The starting design is a 91-residue helical minibinder that lays its third and fourth helices across the strands of a DUF503 domain-containing protein from a Bacillota bacterium.

Target sequence: MGGVHLIVGVCLLTLRLHSTHSLKEKRSVIKRLVARMQNQLNVSVAEVDAHDIWGKAVIALSTVSLSEEVIRGIFQQAETLTEQVPGVELIDVSVSLL

Starting binder sequence: SEKLKKAEKILDKMLSIVEKGASPKNIEELEELIAALVSLMESYPELAKNFRRQAKNHIEALKVSKDKKILRKIFAAILRNYKERLKEEMQ

The binder's A61, V64, I70 and L71 cover a hydrophobic patch formed by the target's L6, V8, V10 and L98. Its Q54, H58 and I78 gather around target S44, while R53, R85 and E88 make polar contacts with the target helix carrying K31 and Q38. All structures and binding effects described here are computed predictions rather than measurements.

## Step 1: Q54→E/A77→L

The binder's Q54 packs against target Q38 and S44 and hydrogen-bonds to S44 and the V45 backbone; A77 grazes target A46, E47 and V48. The predicted effect is strongly negative, with no reliable pose. Glutamate cannot donate a side-chain hydrogen bond as glutamine does, and leucine may crowd the strand.

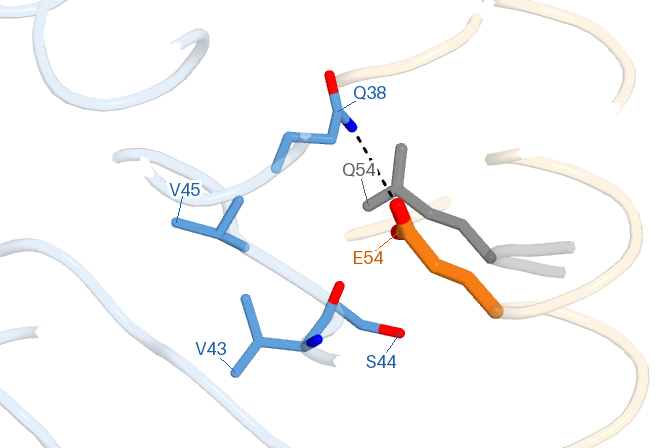
Q54→E beside target Q38, V43, S44 and V45, with the old side chain gray, the new one orange and target residues blue. Each close-up shows one of several predicted models, with close polar atoms joined by dashes; a bond that most other predictions lack is treated as absent in the text.

## Step 2: R53→V/L71→S

Binder R53 hydrogen-bonds to the backbone of target Q38, and L71 rests on target V8 and L98. This variant scores far below the starting design and cannot be placed confidently. Valine cannot make that bond, and serine probably leaves the hydrophobic patch poorly covered.

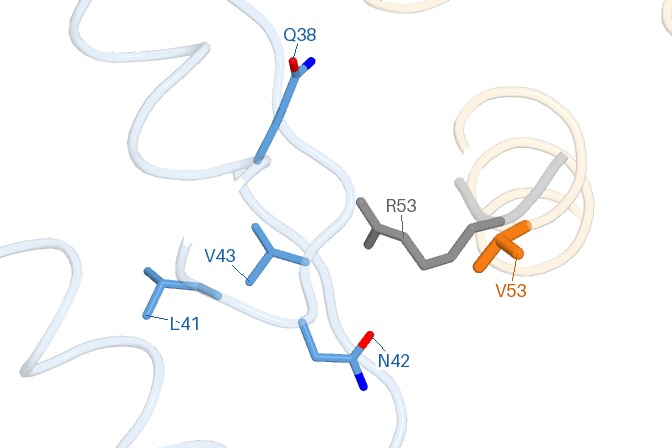
R53→V, overlaid on the earlier pose, with target Q38, L41, N42 and V43.

## Step 3: E60→R/L71→R

Binder E60 only brushes target L6, while L71 lies against target V8 and L98. The calculation strongly disfavors the pair and finds no convincing complex. Burying arginine's charge among the nonpolar neighbors of position 71 is the likelier problem.

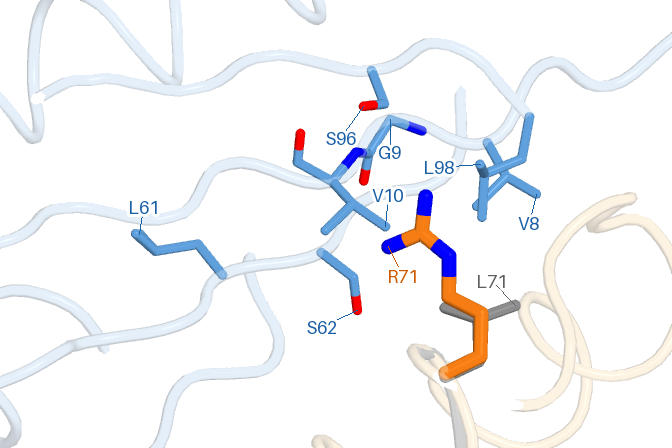
L71→R, overlaid on the earlier pose, with target V8, V10 and L98.

## Step 4: I70→L/E84→L

Binder I70 packs against target V10, and E84 makes slight contact with target K31. The result scores far below the start. L70 still meets V10, but L84 has no consistent partner, and binder R85 loses its hydrogen bond to target Q38. Removing an acid near this basic helix may matter, though the edits cannot be separated.

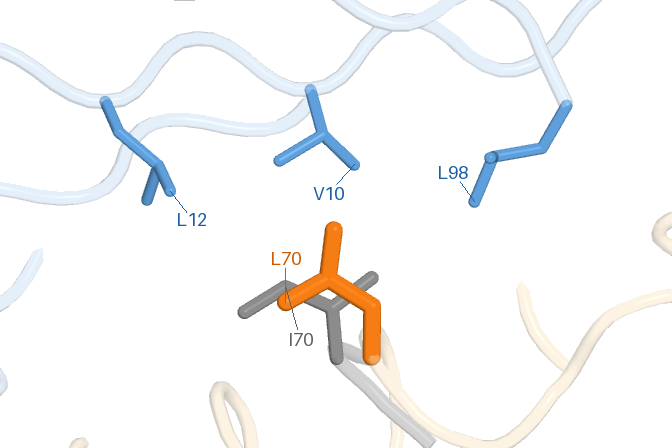
I70→L with target V10, L12 and L98.

## Step 5: A61→Y/E88→Q

The binder's A61 sits on target V8, and E88 forms a salt bridge with target K31. The predicted effect is sharply negative, leaving the binding mode uncertain. Tyrosine may not fit where a methyl group did, and neutral glutamine gives up the charge pairing.

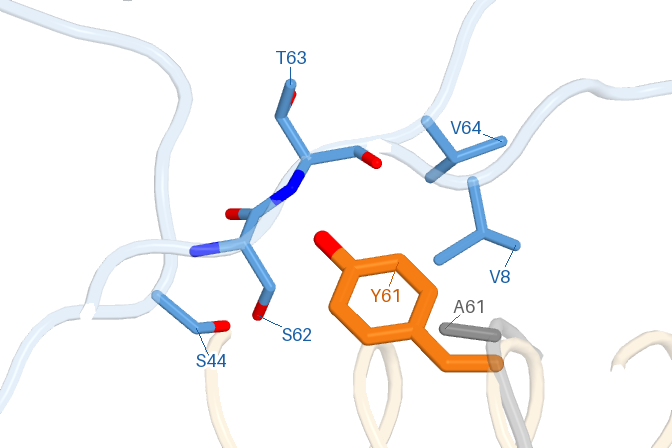
A61→Y with target V8, S62 and V64.

## Step 6: Q54→V/E60→R

Binder Q54 engages target Q38, S44 and V45, whereas E60 just reaches target L6. The combination is heavily disfavored by the calculation, with no dependable pose. Valine is short, forms helices less readily and lacks glutamine's amide, so I suspect position 54.

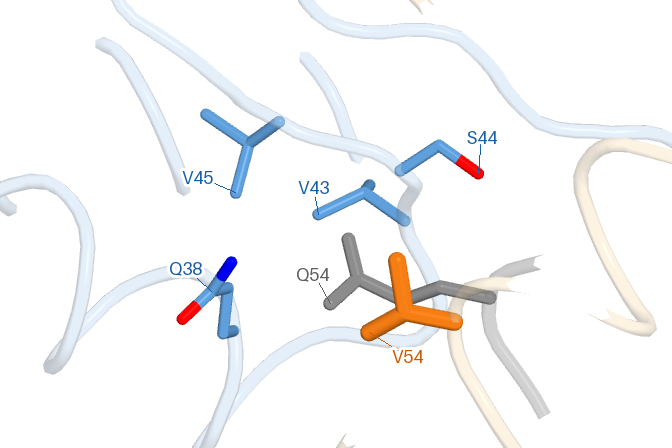
Q54→V with target Q38, V43, S44 and V45.

## Step 7: N50→S/A77→G

Both binder residues make light contact, N50 with target Q38 and A77 with target A46, E47 and V48. The predicted effect is positive, and both edits are carried forward.

S50 hydrogen-bonds to Q38, while G77 still skims A46 and E47. Binder S65 gains contact with target V8, although Q54 loses its packing and backbone hydrogen bond with target S44. Removing the methyl group may let the fourth helix settle closer, but the new serine bond could equally explain the gain.

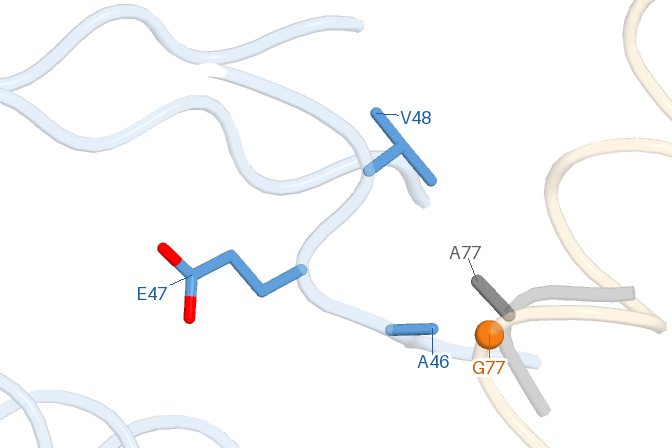
A77→G with target A46, E47 and V48.

## Step 8: D67→M/E88→Q

D67, in a binder loop, grazes target L98, and E88 pairs with target K31. The variant scores far below the best design so far and yields no trustworthy pose. Losing the salt bridge is again a plausible cause, though methionine could also unsettle the loop.

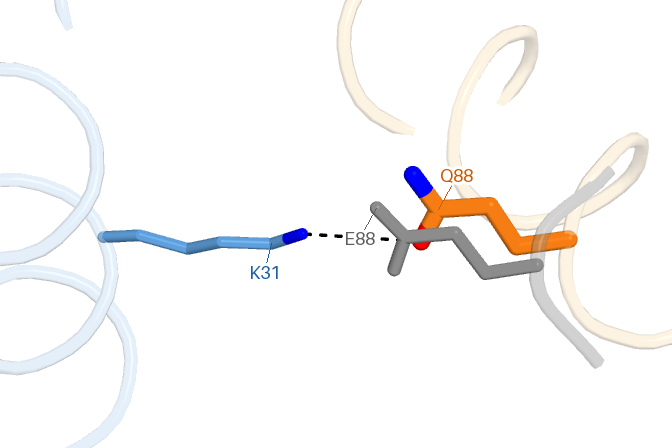
E88→Q with target K31.

## Step 9: E60→R/I78→Q

Binder E60 lightly touches target L6 and V64, and I78 packs against target S44. The calculation disfavors this pair. R60 and Q78 keep those contacts and binder I74 gains target V45, but binder H58 loses its packing on target S44 and its bond to S62. A polar side chain at 78 may fit less well. Since a pose survives with R60, the partner edits look more responsible in steps 3 and 6.

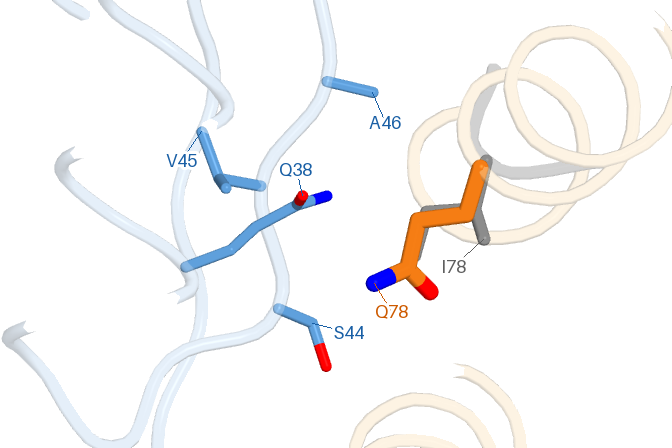
I78→Q with target Q38, S44, V45 and A46.

## Step 10: V64→G/I78→L

The binder's V64 covers target L6 and V8, while I78 leans on target S44. Here the predicted effect is strongly negative. L78 retains S44, but G64 makes no lasting contact. Binder S65 leaves target V8 and H58 loses its bonds to target S44 and S62, though N81 gains one to target Q38. Glycine probably both uncovers the patch and loosens the helix.

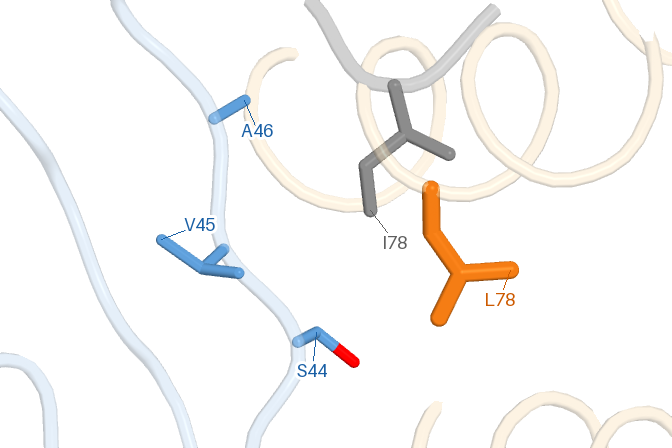
I78→L with target S44, V45 and A46.

## Step 11: G77→I/I78→N

Binder G77 skims target A46 and E47, next to I78 on target S44. The pair scores far below the best design so far, without a credible pose. Isoleucine may push the helix off the strand, while asparagine removes nonpolar packing beside it.

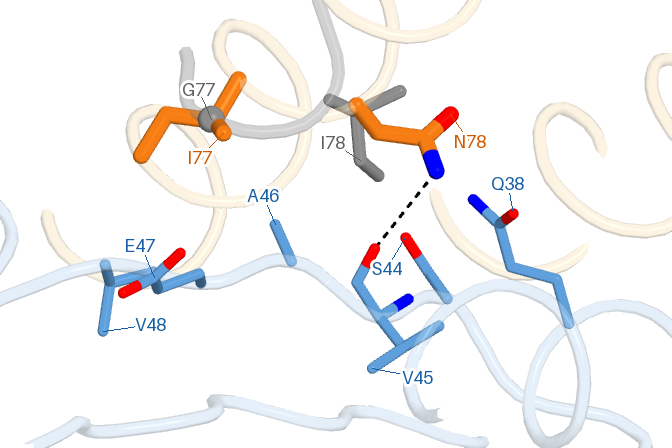
G77→I/I78→N with target S44, V45, A46, E47 and V48.

## Step 12: L71→R/G77→L

Binder L71 contacts target V8 and L98, and G77 passes over target A46 and E47. The calculation strongly disfavors the variant and cannot settle on a placement. Both substitutions appeared in earlier low-scoring pairs, and either buried charge or crowding could be responsible.

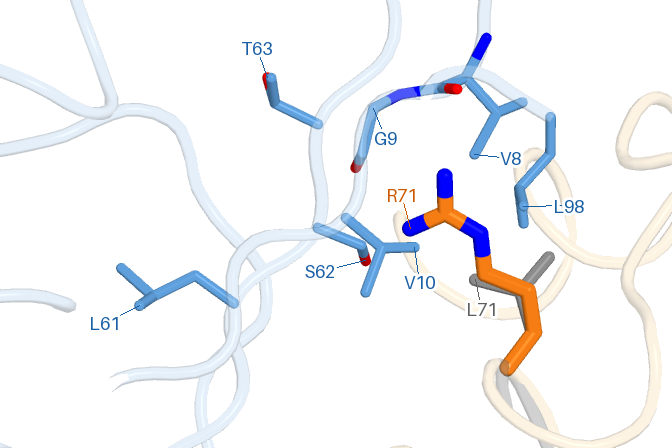
L71→R, overlaid on the earlier pose, with target V8, V10 and L98.

## Step 13: A61→M/L71→Y

The binder's A61 and L71 both pack against target V8, with L71 also reaching L98. The predicted effect is large and negative, and no reliable complex emerges. Both replacements offer more nonpolar surface, which suggests that fit matters here as well as hydrophobicity.

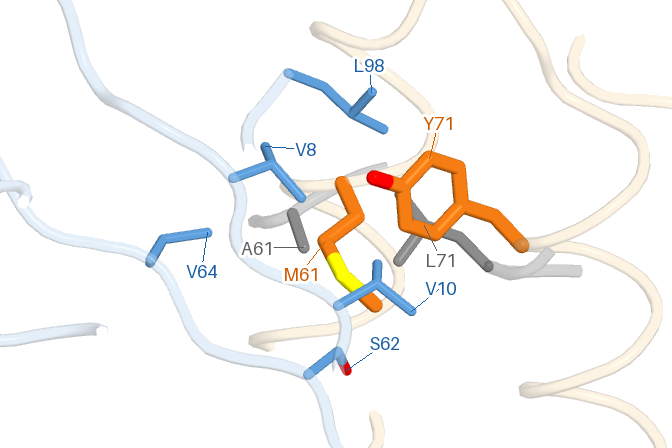
A61→M/L71→Y with target V8, V10, V64 and L98.

## Step 14: I70→Y/E88→D

Binder I70 rests on target V10, and E88 pairs with target K31. This design scores far below the best design so far. Y70 packs against target L12 instead, and D88 finds no stable partner. Binder V64 also loses target V8, and I78 loses target S44. The ring may displace the binder, and aspartate seems too short to reach the lysine.

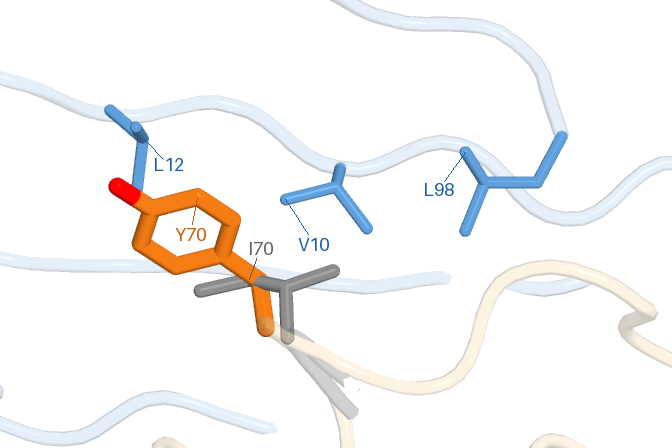
I70→Y with target V10, L12 and L98.

## Step 15: A61→P/G77→T

Binder A61 meets target V8, while G77 grazes target A46 and E47. The edits are strongly disfavored by the calculation, and the pose becomes uncertain. Proline would likely distort the third helix, and threonine adds bulk where space already seems scarce.

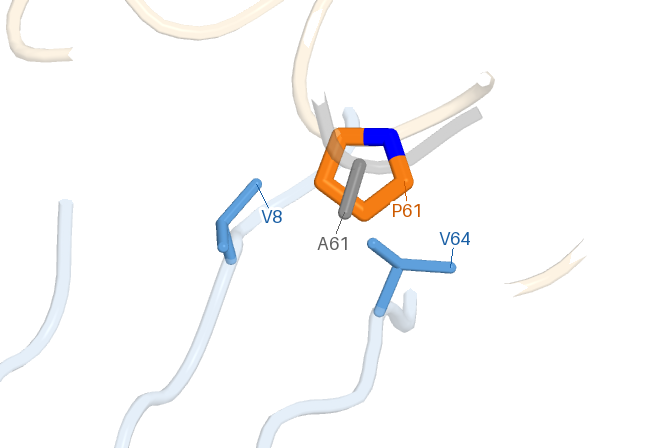
A61→P with target V8 and V64.

## Step 16: K20→R/H58→G

K20, in the binder's first helix, has no consistent target contact; H58 packs against target S44 and hydrogen-bonds to S44 and S62. The variant scores above the best design so far, and both edits are kept.

R20 still has no partner, while G58 hydrogen-bonds to S44 through its backbone. Binder Q54 regains its backbone bond to S44 and adds a bond to the target V43 backbone, and binder E60 packs against target V64. Removing the ring probably lets the helix approach the strand, although R20 is not tested separately.

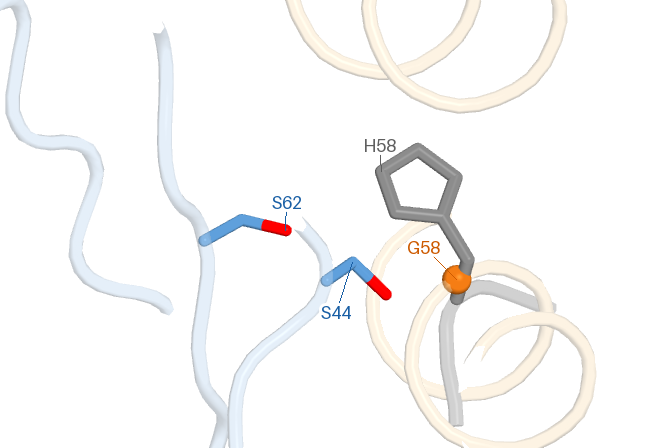
H58→G with target S44 and S62.

## Step 17: R53→Q/K68→E

Binder R53 bonds to the backbone of target Q38, and the loop residue K68 lies against target L98. The predicted effect is essentially neutral, so neither edit is kept. Q53 only brushes target Q38, L41 and N42, E68 still packs against L98, and binder N57 gains a bond to the target V43 backbone. That bond may offset the one lost.

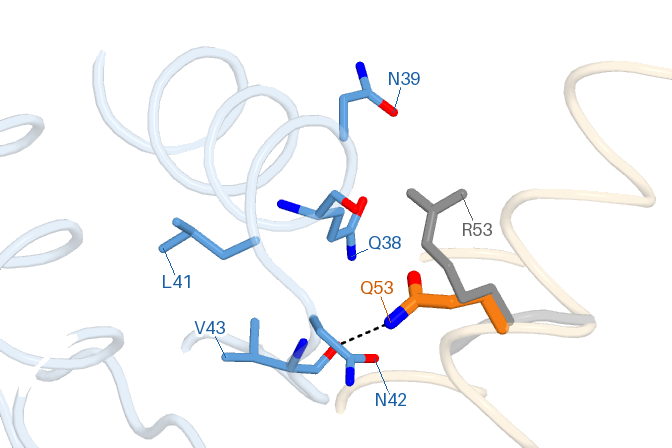
R53→Q with target Q38, N39, L41, N42 and V43.

## The final design and what the target wants

The best design overall comes from step 16 and carries K20→R/N50→S/H58→G/A77→G. It scores far above the start, with a confidently predicted interface.

Final binder sequence: SEKLKKAEKILDKMLSIVERGASPKNIEELEELIAALVSLMESYPELAKSFRRQAKNGIEALKVSKDKKILRKIFAGILRNYKERLKEEMQ

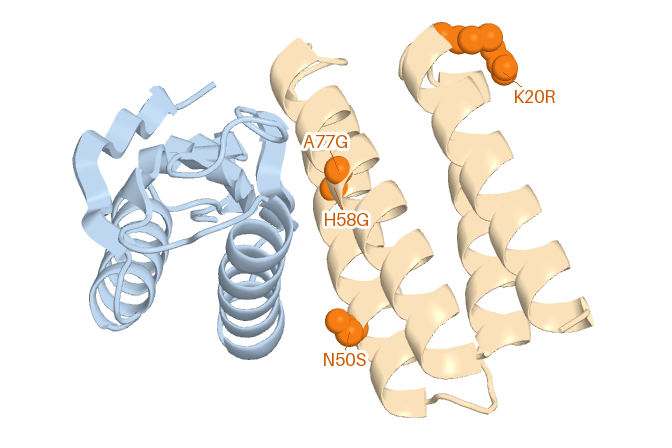
The final complex, with the target pale blue, the binder pale orange and side chains that differ from the start as orange spheres.

Since every step pairs edits, individual preferences remain inferences. Over the target's L6, V8, V10 and L98, the predictions favor snug aliphatic packing from binder A61, V64, I70 and L71. Avoid bulk or proline at 61, glycine at 64, rings at 70 and 71, and polar or charged groups at 71.

Along the target strand from V43 to V48, they favor close approach: glycine at binder positions 58 and 77, the amide of Q54 bonding to exposed backbone, and I74 and I78 packing alongside. Every variant with something larger than alanine at 77 scores poorly.

At the target helix, the favored design is polar, with binder N81 and R85 bonding to target Q38, E84 pairing with target R27, and E88 with target K31. Position 88 appears to need both glutamate's charge and its length, while binder positions 53 and 68 seem more tolerant.